# Designing a nanobody against a bacterial DUF3291 protein

A methionine near the end of a helix marks the centre of this site on a bacterial DUF3291 domain-containing protein. Nearby lie an aspartate, a glutamine, a leucine and loops bearing an arginine and a phenylalanine. The binder is a 113-residue nanobody (VHH), numbered sequentially rather than by an antibody scheme. All structures and outcomes here are computed, and none has been measured.

Target sequence: MAFASVTRLRVRSWRFLPMFLIQSFRAAQQAKSAEGSLAVALLRQPQNTYWTRTVRKSESAMTAFMLTGAHRGVMRKLLNWCDEAALVHWTQDSQRPPDWPEARDKMQMLGRTSKVNHPSEDQRAFRIPALQMPIRGETRLK

Starting design: QVQLQESGGGLVQAGGSLRLSCAASGNIDELNRMGWYRQAPGKEREFVAAINIGGRTLYADSVKGRFTISRDNAKNTVYLQMNSLKPEDTAVYYCASGQQRYWGQGTQVTVSS

Co-folded model of the target and the binder:
Amino acid sequence: MAFASVTRLRVRSWRFLPMFLIQSFRAAQQAKSAEGSLAVALLRQPQNTYWTRTVRKSESAMTAFMLTGAHRGVMRKLLNWCDEAALVHWTQDSQRPPDWPEARDKMQMLGRTSKVNHPSEDQRAFRIPALQMPIRGETRLK
Amino acid sequence: QVQLQESGGGLVQAGGSLRLSCAASGNIDELNRMGWYRQAPGKEREFVAAINIGGRTLYADSVKGRFTISRDNAKNTVYLQMNSLKPEDTAVYYCASGQQRYWGQGTQVTVSS
Repeated sequence: MAFASVTRLRVRSWRFLPMFLIQSFRAAQQAKSAEGSLAVALLRQPQNTYWTRTVRKSESAMTAFMLTGAHRGVMRKLLNWCDEAALVHWTQDSQRPPDWPEARDKMQMLGRTSKVNHPSEDQRAFRIPALQMPIRGETRLK
Repeated sequence: QVQLQESGGGLVQAGGSLRLSCAASGNIDELNRMGWYRQAPGKEREFVAAINIGGRTLYADSVKGRFTISRDNAKNTVYLQMNSLKPEDTAVYYCASGQQRYWGQGTQVTVSS
């Protein structure tokens, strides 16, 4: 039994990309070291799009992580930096992380948008673009 | 604004079947993806199944192969066919739409051993 979480963020301008990447990496490192963490991976996609995938032992550990630390601090800034933001989480029997096609499928069928100040048309319509294949921009932290 | 009304719950013996319905009305733009969730006493609400307007489906692992979600777009109604029911399927089943912004009032499903 494990709790999986996936986020997808698109940065709306190159001007925000340096700080977005710094803060996103800090949040990912905190997710890696958090109690109950089983897997953490990042994926870069075209058009300044970044996916995060985490697997944890329990939903309660994920909820506590989401409310504290660098993850909480980054969420307010994402309102301005991003024009697309979505998230999804679920419980699964396996502790193995989903592959990226499954993560995207879960986002499309179970996920929901997060607020952004400058939503794109895809954000307003909750359209999740297909992944560019083959997967090339993955960084596994755990 | 969306209104969701579940029906079809009840008491059934283990191994039996039930079919739930969720009739939807209101803003059609919020009915693209619809789904079923359930909550057992003392537990958190959990995902069961979802279907989008194009007919693509997703199931929780615990129900895959036993439950089938379907929809009738002309009636704005989503169905959950539940087969091979187990006592652990006992819960209040909720219909949801609009990225889980809208919920029905729930229908009780009780599976006796």

In the starting model, the binder's Arg33, Asn52, Arg56 and Leu58 surround the target's Met109, while its Phe47 rests against target Leu110. Each design adds one mutation to the running best, initially this sequence.

## 1. Q100R

Q100R, in CDR3, is expected to leave affinity about the same. Gln100 only grazes the target's Leu110 and Arg112. The arginine hydrogen-bonds to the Leu110 backbone and lies against Arg112, and binder Arg33 gains contact with target Phe126. Bringing two positive charges together may cancel these gains, and the mutation is not kept.

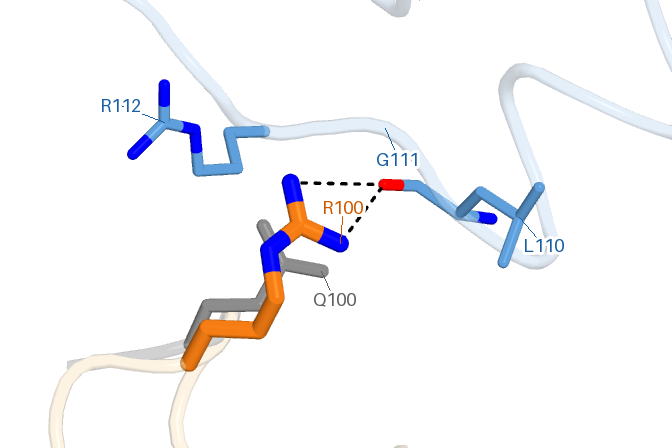
Q100R beside target Leu110, Gly111 and Arg112, with the old side chain gray, the new one orange and target residues blue. Only one of the repeated predictions is pictured each time, with dashes for its possible hydrogen bonds; a bond that most other predictions lack is treated as absent in the text.

## 2. R33Y

With R33Y in CDR1, the nanobody is expected to be a much weaker binder. Arg33 hydrogen-bonds to the target backbone at Gln108, Met109 and Gly111, and leans on Met109 and Leu110. Arginine suits the end of a helix, where backbone carbonyls lack partners. Tyrosine probably cannot reproduce those bonds, though the variant's placement is too uncertain to tell.

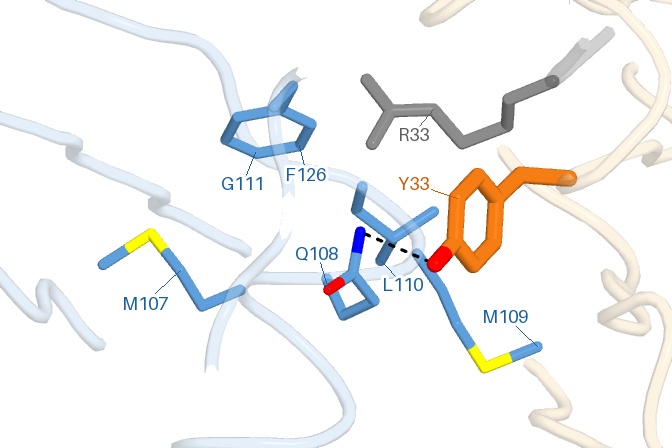
R33Y near target Gln108, Met109, Leu110 and Gly111.

## 3. R33Q

R33Q makes little difference to predicted affinity. Glutamine retains the backbone hydrogen bonds to target Gln108 and Gly111, gives up Arg33's contacts with Met109 and Leu110, and touches Phe126. A neutral donor apparently serves about as well as a charged one. The running best is unchanged.

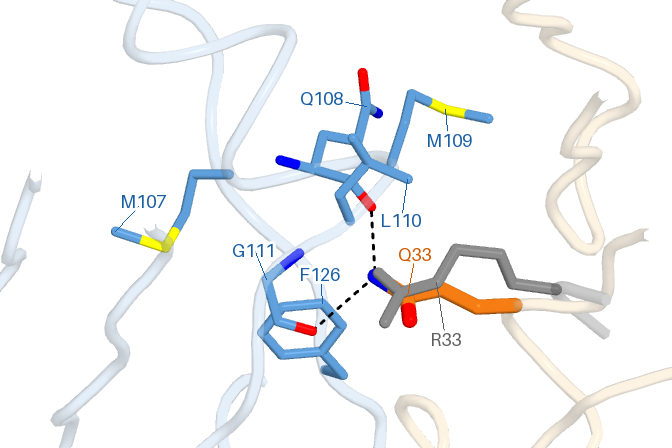
R33Q with target Gln108, Met109, Gly111 and Phe126.

## 4. R56L

The CDR2 mutation R56L is expected to reduce affinity. Arg56 forms a salt bridge with the target's Asp105 and also lies along Met109. Leucine preserves only the Met109 contact, so the missing charge pair is the likely cost.

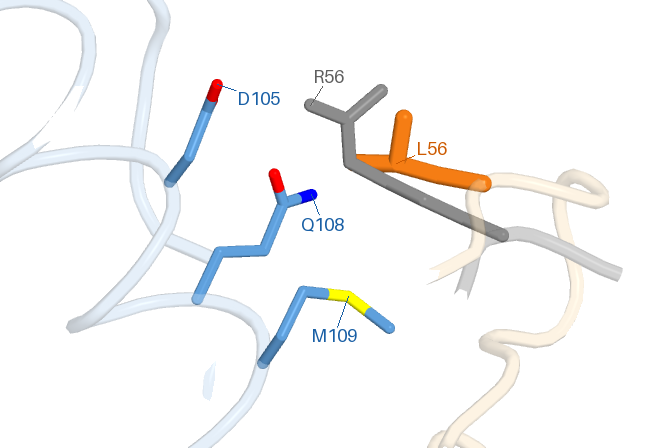
R56L next to target Asp105 and Met109.

## 5. Q99I

A much weaker binder is expected from Q99I, in CDR3. Gln99 sits against the target's Arg112 and Phe126 and hydrogen-bonds to both the backbone and side chain of Thr113. Isoleucine's branched, nonpolar side chain offers no hydrogen bonds, which may be why the model finds no reliable binding arrangement.

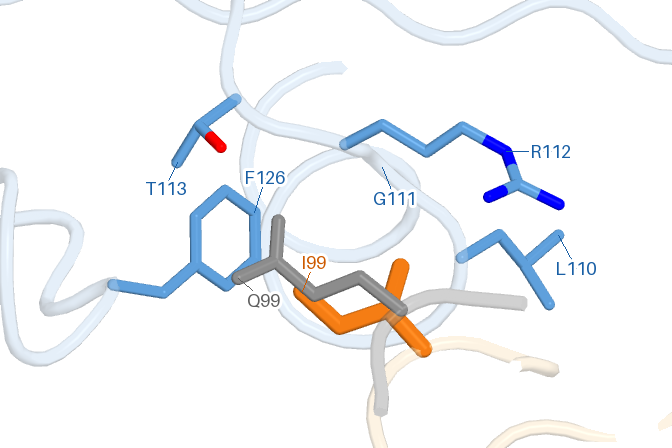
Q99I among target Arg112, Thr113 and Phe126.

## 6. R33G

R33G is expected to reduce affinity sharply, and the variant cannot be placed with confidence. Glycine removes the whole side chain that reaches target Gln108 through Gly111, presumably leaving a gap at the centre of the interface.

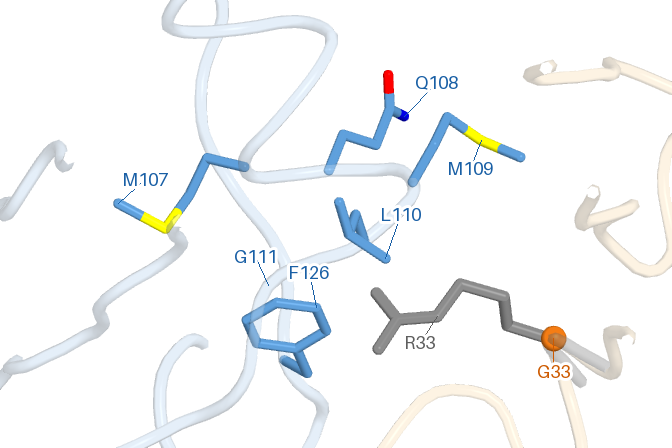
R33G laid onto the earlier design's pose, near target Gln108, Met109, Leu110 and Gly111.

## 7. N52E

N52E, in CDR2, gives what is expected to be a weaker binder. Asn52 rests on the target's Met109, whereas glutamate only brushes Met109 and Gln108. A carboxylate is probably a poor neighbour for the nonpolar methionine, and a new contact between binder Arg33 and target Phe126 does not compensate.

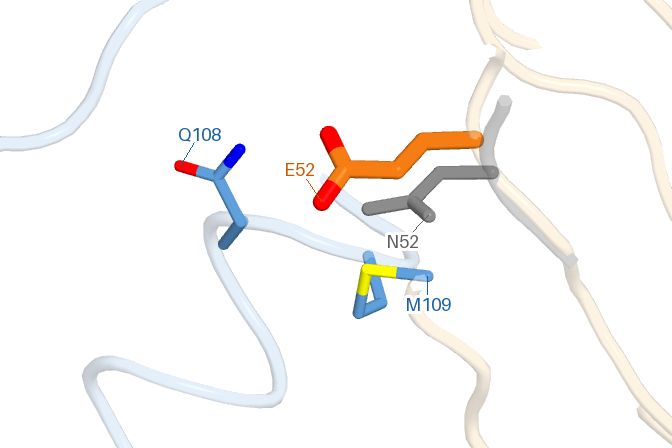
N52E beside target Gln108 and Met109.

## 8. I51T

Predicted affinity is essentially unchanged by I51T, also in CDR2. Isoleucine and threonine both make only marginal contact with target Met109, so this side chain seems to matter little to the interface. The binder's Tyr37 picks up a contact with target Leu110, but the mutation is not carried forward.

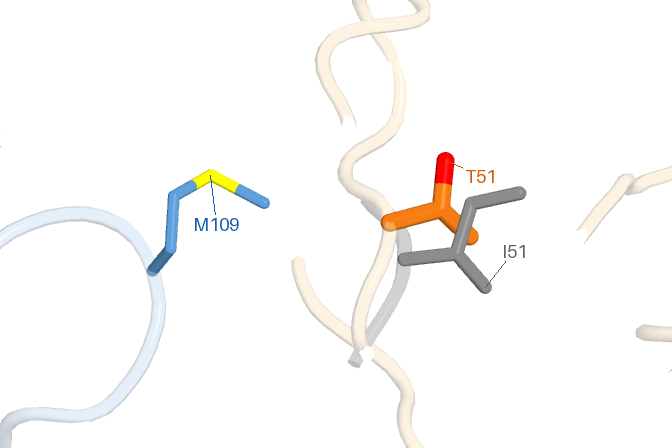
I51T near target Met109.

## 9. R33W

R33W is expected to enhance affinity greatly. In place of Arg33's backbone hydrogen bonds, the tryptophan lies across the target's Asp105, Gln108 and Met109 and hydrogen-bonds to Gln108.

The nanobody shifts position. Its Phe47 and Ala50 now meet Met109, while Asn52 and Arg56 leave it, and Arg56 settles against Asp105. Binder Gln99 loses target Arg112, and in this pose its main chain hydrogen-bonds to those of Gln108 and Met109.

The broad indole, with its NH donor, plausibly fits this helix face especially well. Given tyrosine's result, an aromatic ring alone seems insufficient. This design becomes the running best.

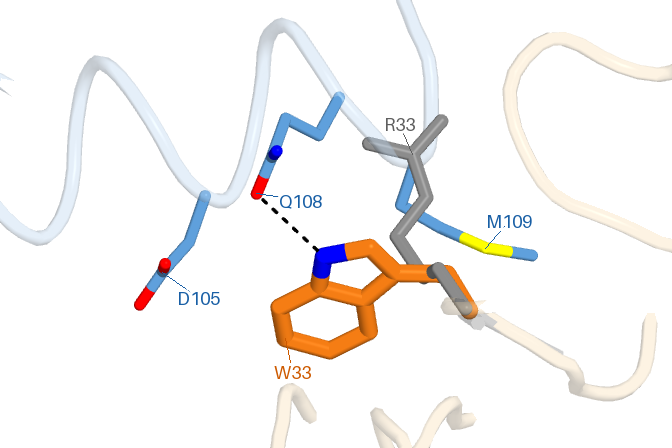
R33W with target Asp105, Gln108 and Met109, the old binder laid onto the new pose.

## 10. Q99E

Q99E, added to the Trp33 design, is expected to reduce affinity severely. Besides its main-chain bonds, Gln99 touches target Phe126 and hydrogen-bonds to that residue's backbone. Glutamate has nearly the same shape but is charged and lacks a side-chain donor, and no trustworthy pose emerges. Together with Q99I, this suggests that the neutral amide matters.

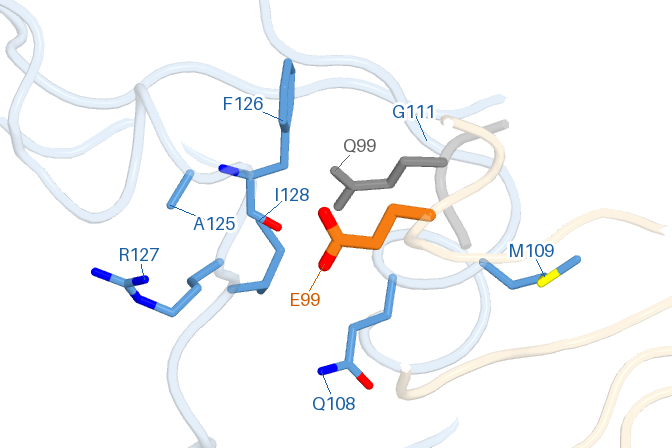
Q99E laid onto the earlier design's pose, near target Gln108, Met109 and Phe126.

## 11. R56E

The R56E variant is expected to be a far weaker binder, and its position on the target is uncertain. Arg56 lies against the target's Asp105 and forms a salt bridge with it. Glutamate would turn that attraction into repulsion, with target Glu102 also nearby. Like R56L, this points to a need for positive charge.

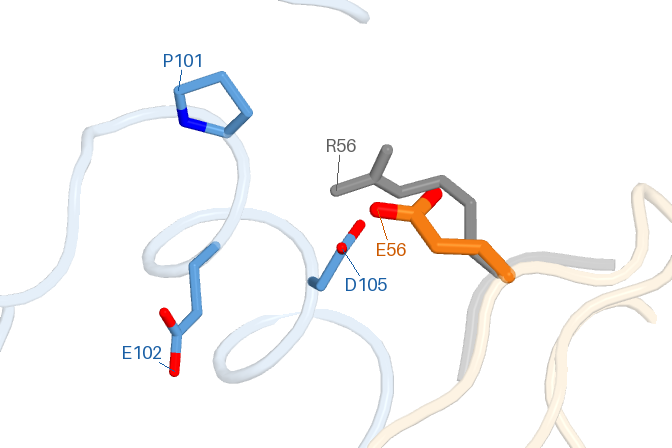
R56E laid onto the earlier design's pose, facing target Pro101, Glu102 and Asp105.

## 12. N32G

A large drop in affinity is expected for N32G in CDR1, which yields no dependable model of the complex. Asn32 scarcely reaches target Gln108, so the contacts do not explain the result. Glycine might loosen the loop that presents the binder's Trp33.

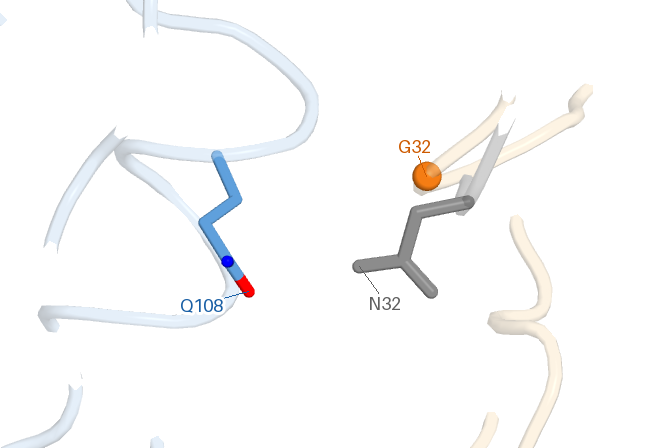
N32G laid onto the earlier design's pose, near target Gln108.

## 13. M34L

M34L, on the other side of binder Trp33, is expected to enhance affinity. Neither methionine nor leucine has more than a glancing contact with target Met109. The gains appear in CDR3, where Gln99 regains contact with target Arg112 and a hydrogen bond to the Thr113 backbone, and Arg101 meets target Phe126. Position 34 usually points into the nanobody core, so leucine may act by adjusting how the loops sit. The running best now carries R33W and M34L.

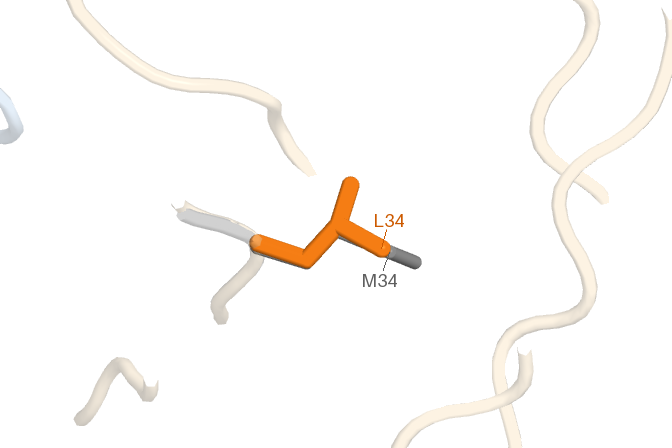
M34L, with no target residue close enough to be drawn.

## 14. W33R

Restoring arginine with W33R, while keeping Leu34, is expected to give a much weaker binder. The pose shifts, and Arg33 recovers its backbone hydrogen bonds to target Gln108, Met109 and Gly111. Binder Asn52 and Arg56 return to Met109, while Phe47 and Ala50 lose it, and Arg56 lies less closely against Asp105. Leu34 evidently cannot sustain the tryptophan arrangement by itself.

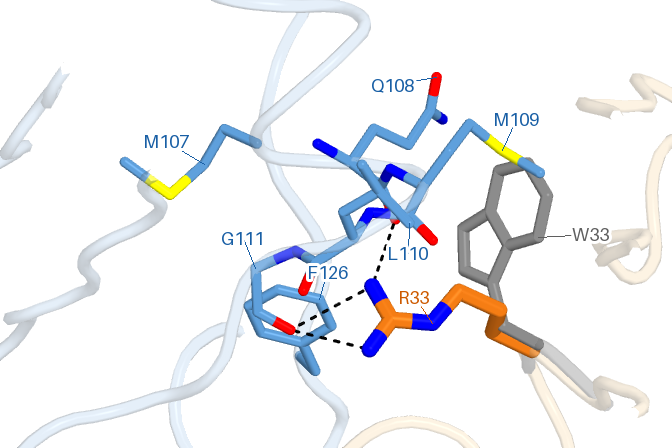
W33R with target Gln108, Met109, Leu110 and Gly111, the old binder laid onto the new pose.

## 15. W33K

W33K is expected to reduce affinity substantially. Lysine hydrogen-bonds to the target's Gln108 backbone and touches Gln108, Met109 and Phe126, but loses tryptophan's contact with Asp105. The nanobody again moves, exchanging Phe47 and Ala50 for Asn52 and Arg56 at Met109, and its Glu44 approaches the like-charged target Glu59. A slender, flexible chain probably cannot replace the indole's flat surface.

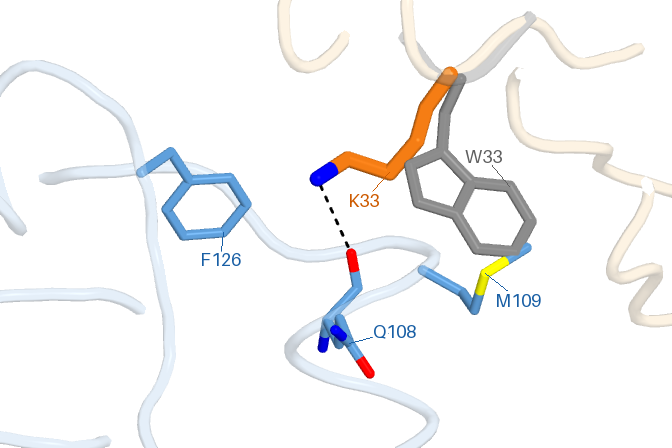
W33K with target Gln108, Met109 and Phe126, the old binder laid onto the new pose.

## What the target wants

The overall best is design 13, carrying R33W and M34L. It is expected to be a much stronger binder than the starting design, and its interface is modelled with confidence.

Final design: QVQLQESGGGLVQAGGSLRLSCAASGNIDELNWLGWYRQAPGKEREFVAAINIGGRTLYADSVKGRFTISRDNAKNTVYLQMNSLKPEDTAVYYCASGQQRYWGQGTQVTVSS

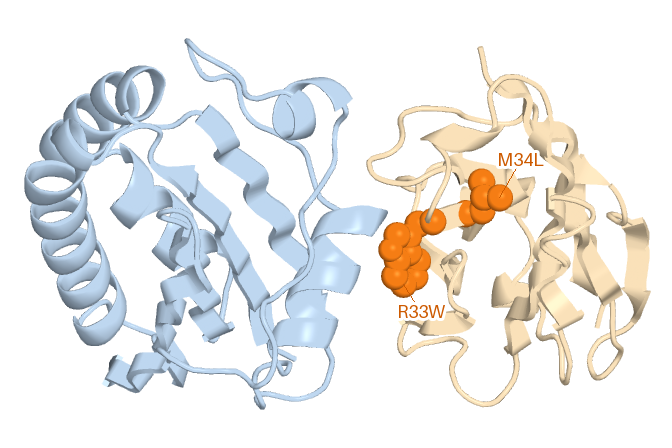
The whole final complex, with the target pale blue, the binder pale orange and the side chains changed by R33W and M34L as orange spheres.

The predictions favor a binder that covers the helix face from target Asp105 to Met109. Tryptophan at binder position 33 does this best among the residues tried, with Phe47, Ala50 and Leu58 adding nonpolar contact around Met109. They also favor a positive side chain at position 56 to pair with Asp105, and a neutral amide at 99 to hydrogen-bond with the loops at target Thr113 and Phe126. Leucine at 34 appears to help indirectly.

The same predictions argue against glutamate at binder positions 52, 56 and 99, nonpolar replacements at 56 and 99, glycine at 32 or 33, and tyrosine or lysine in place of Trp33. Threonine at 51 and arginine at 100 look tolerated in the starting design, but bring no expected gain.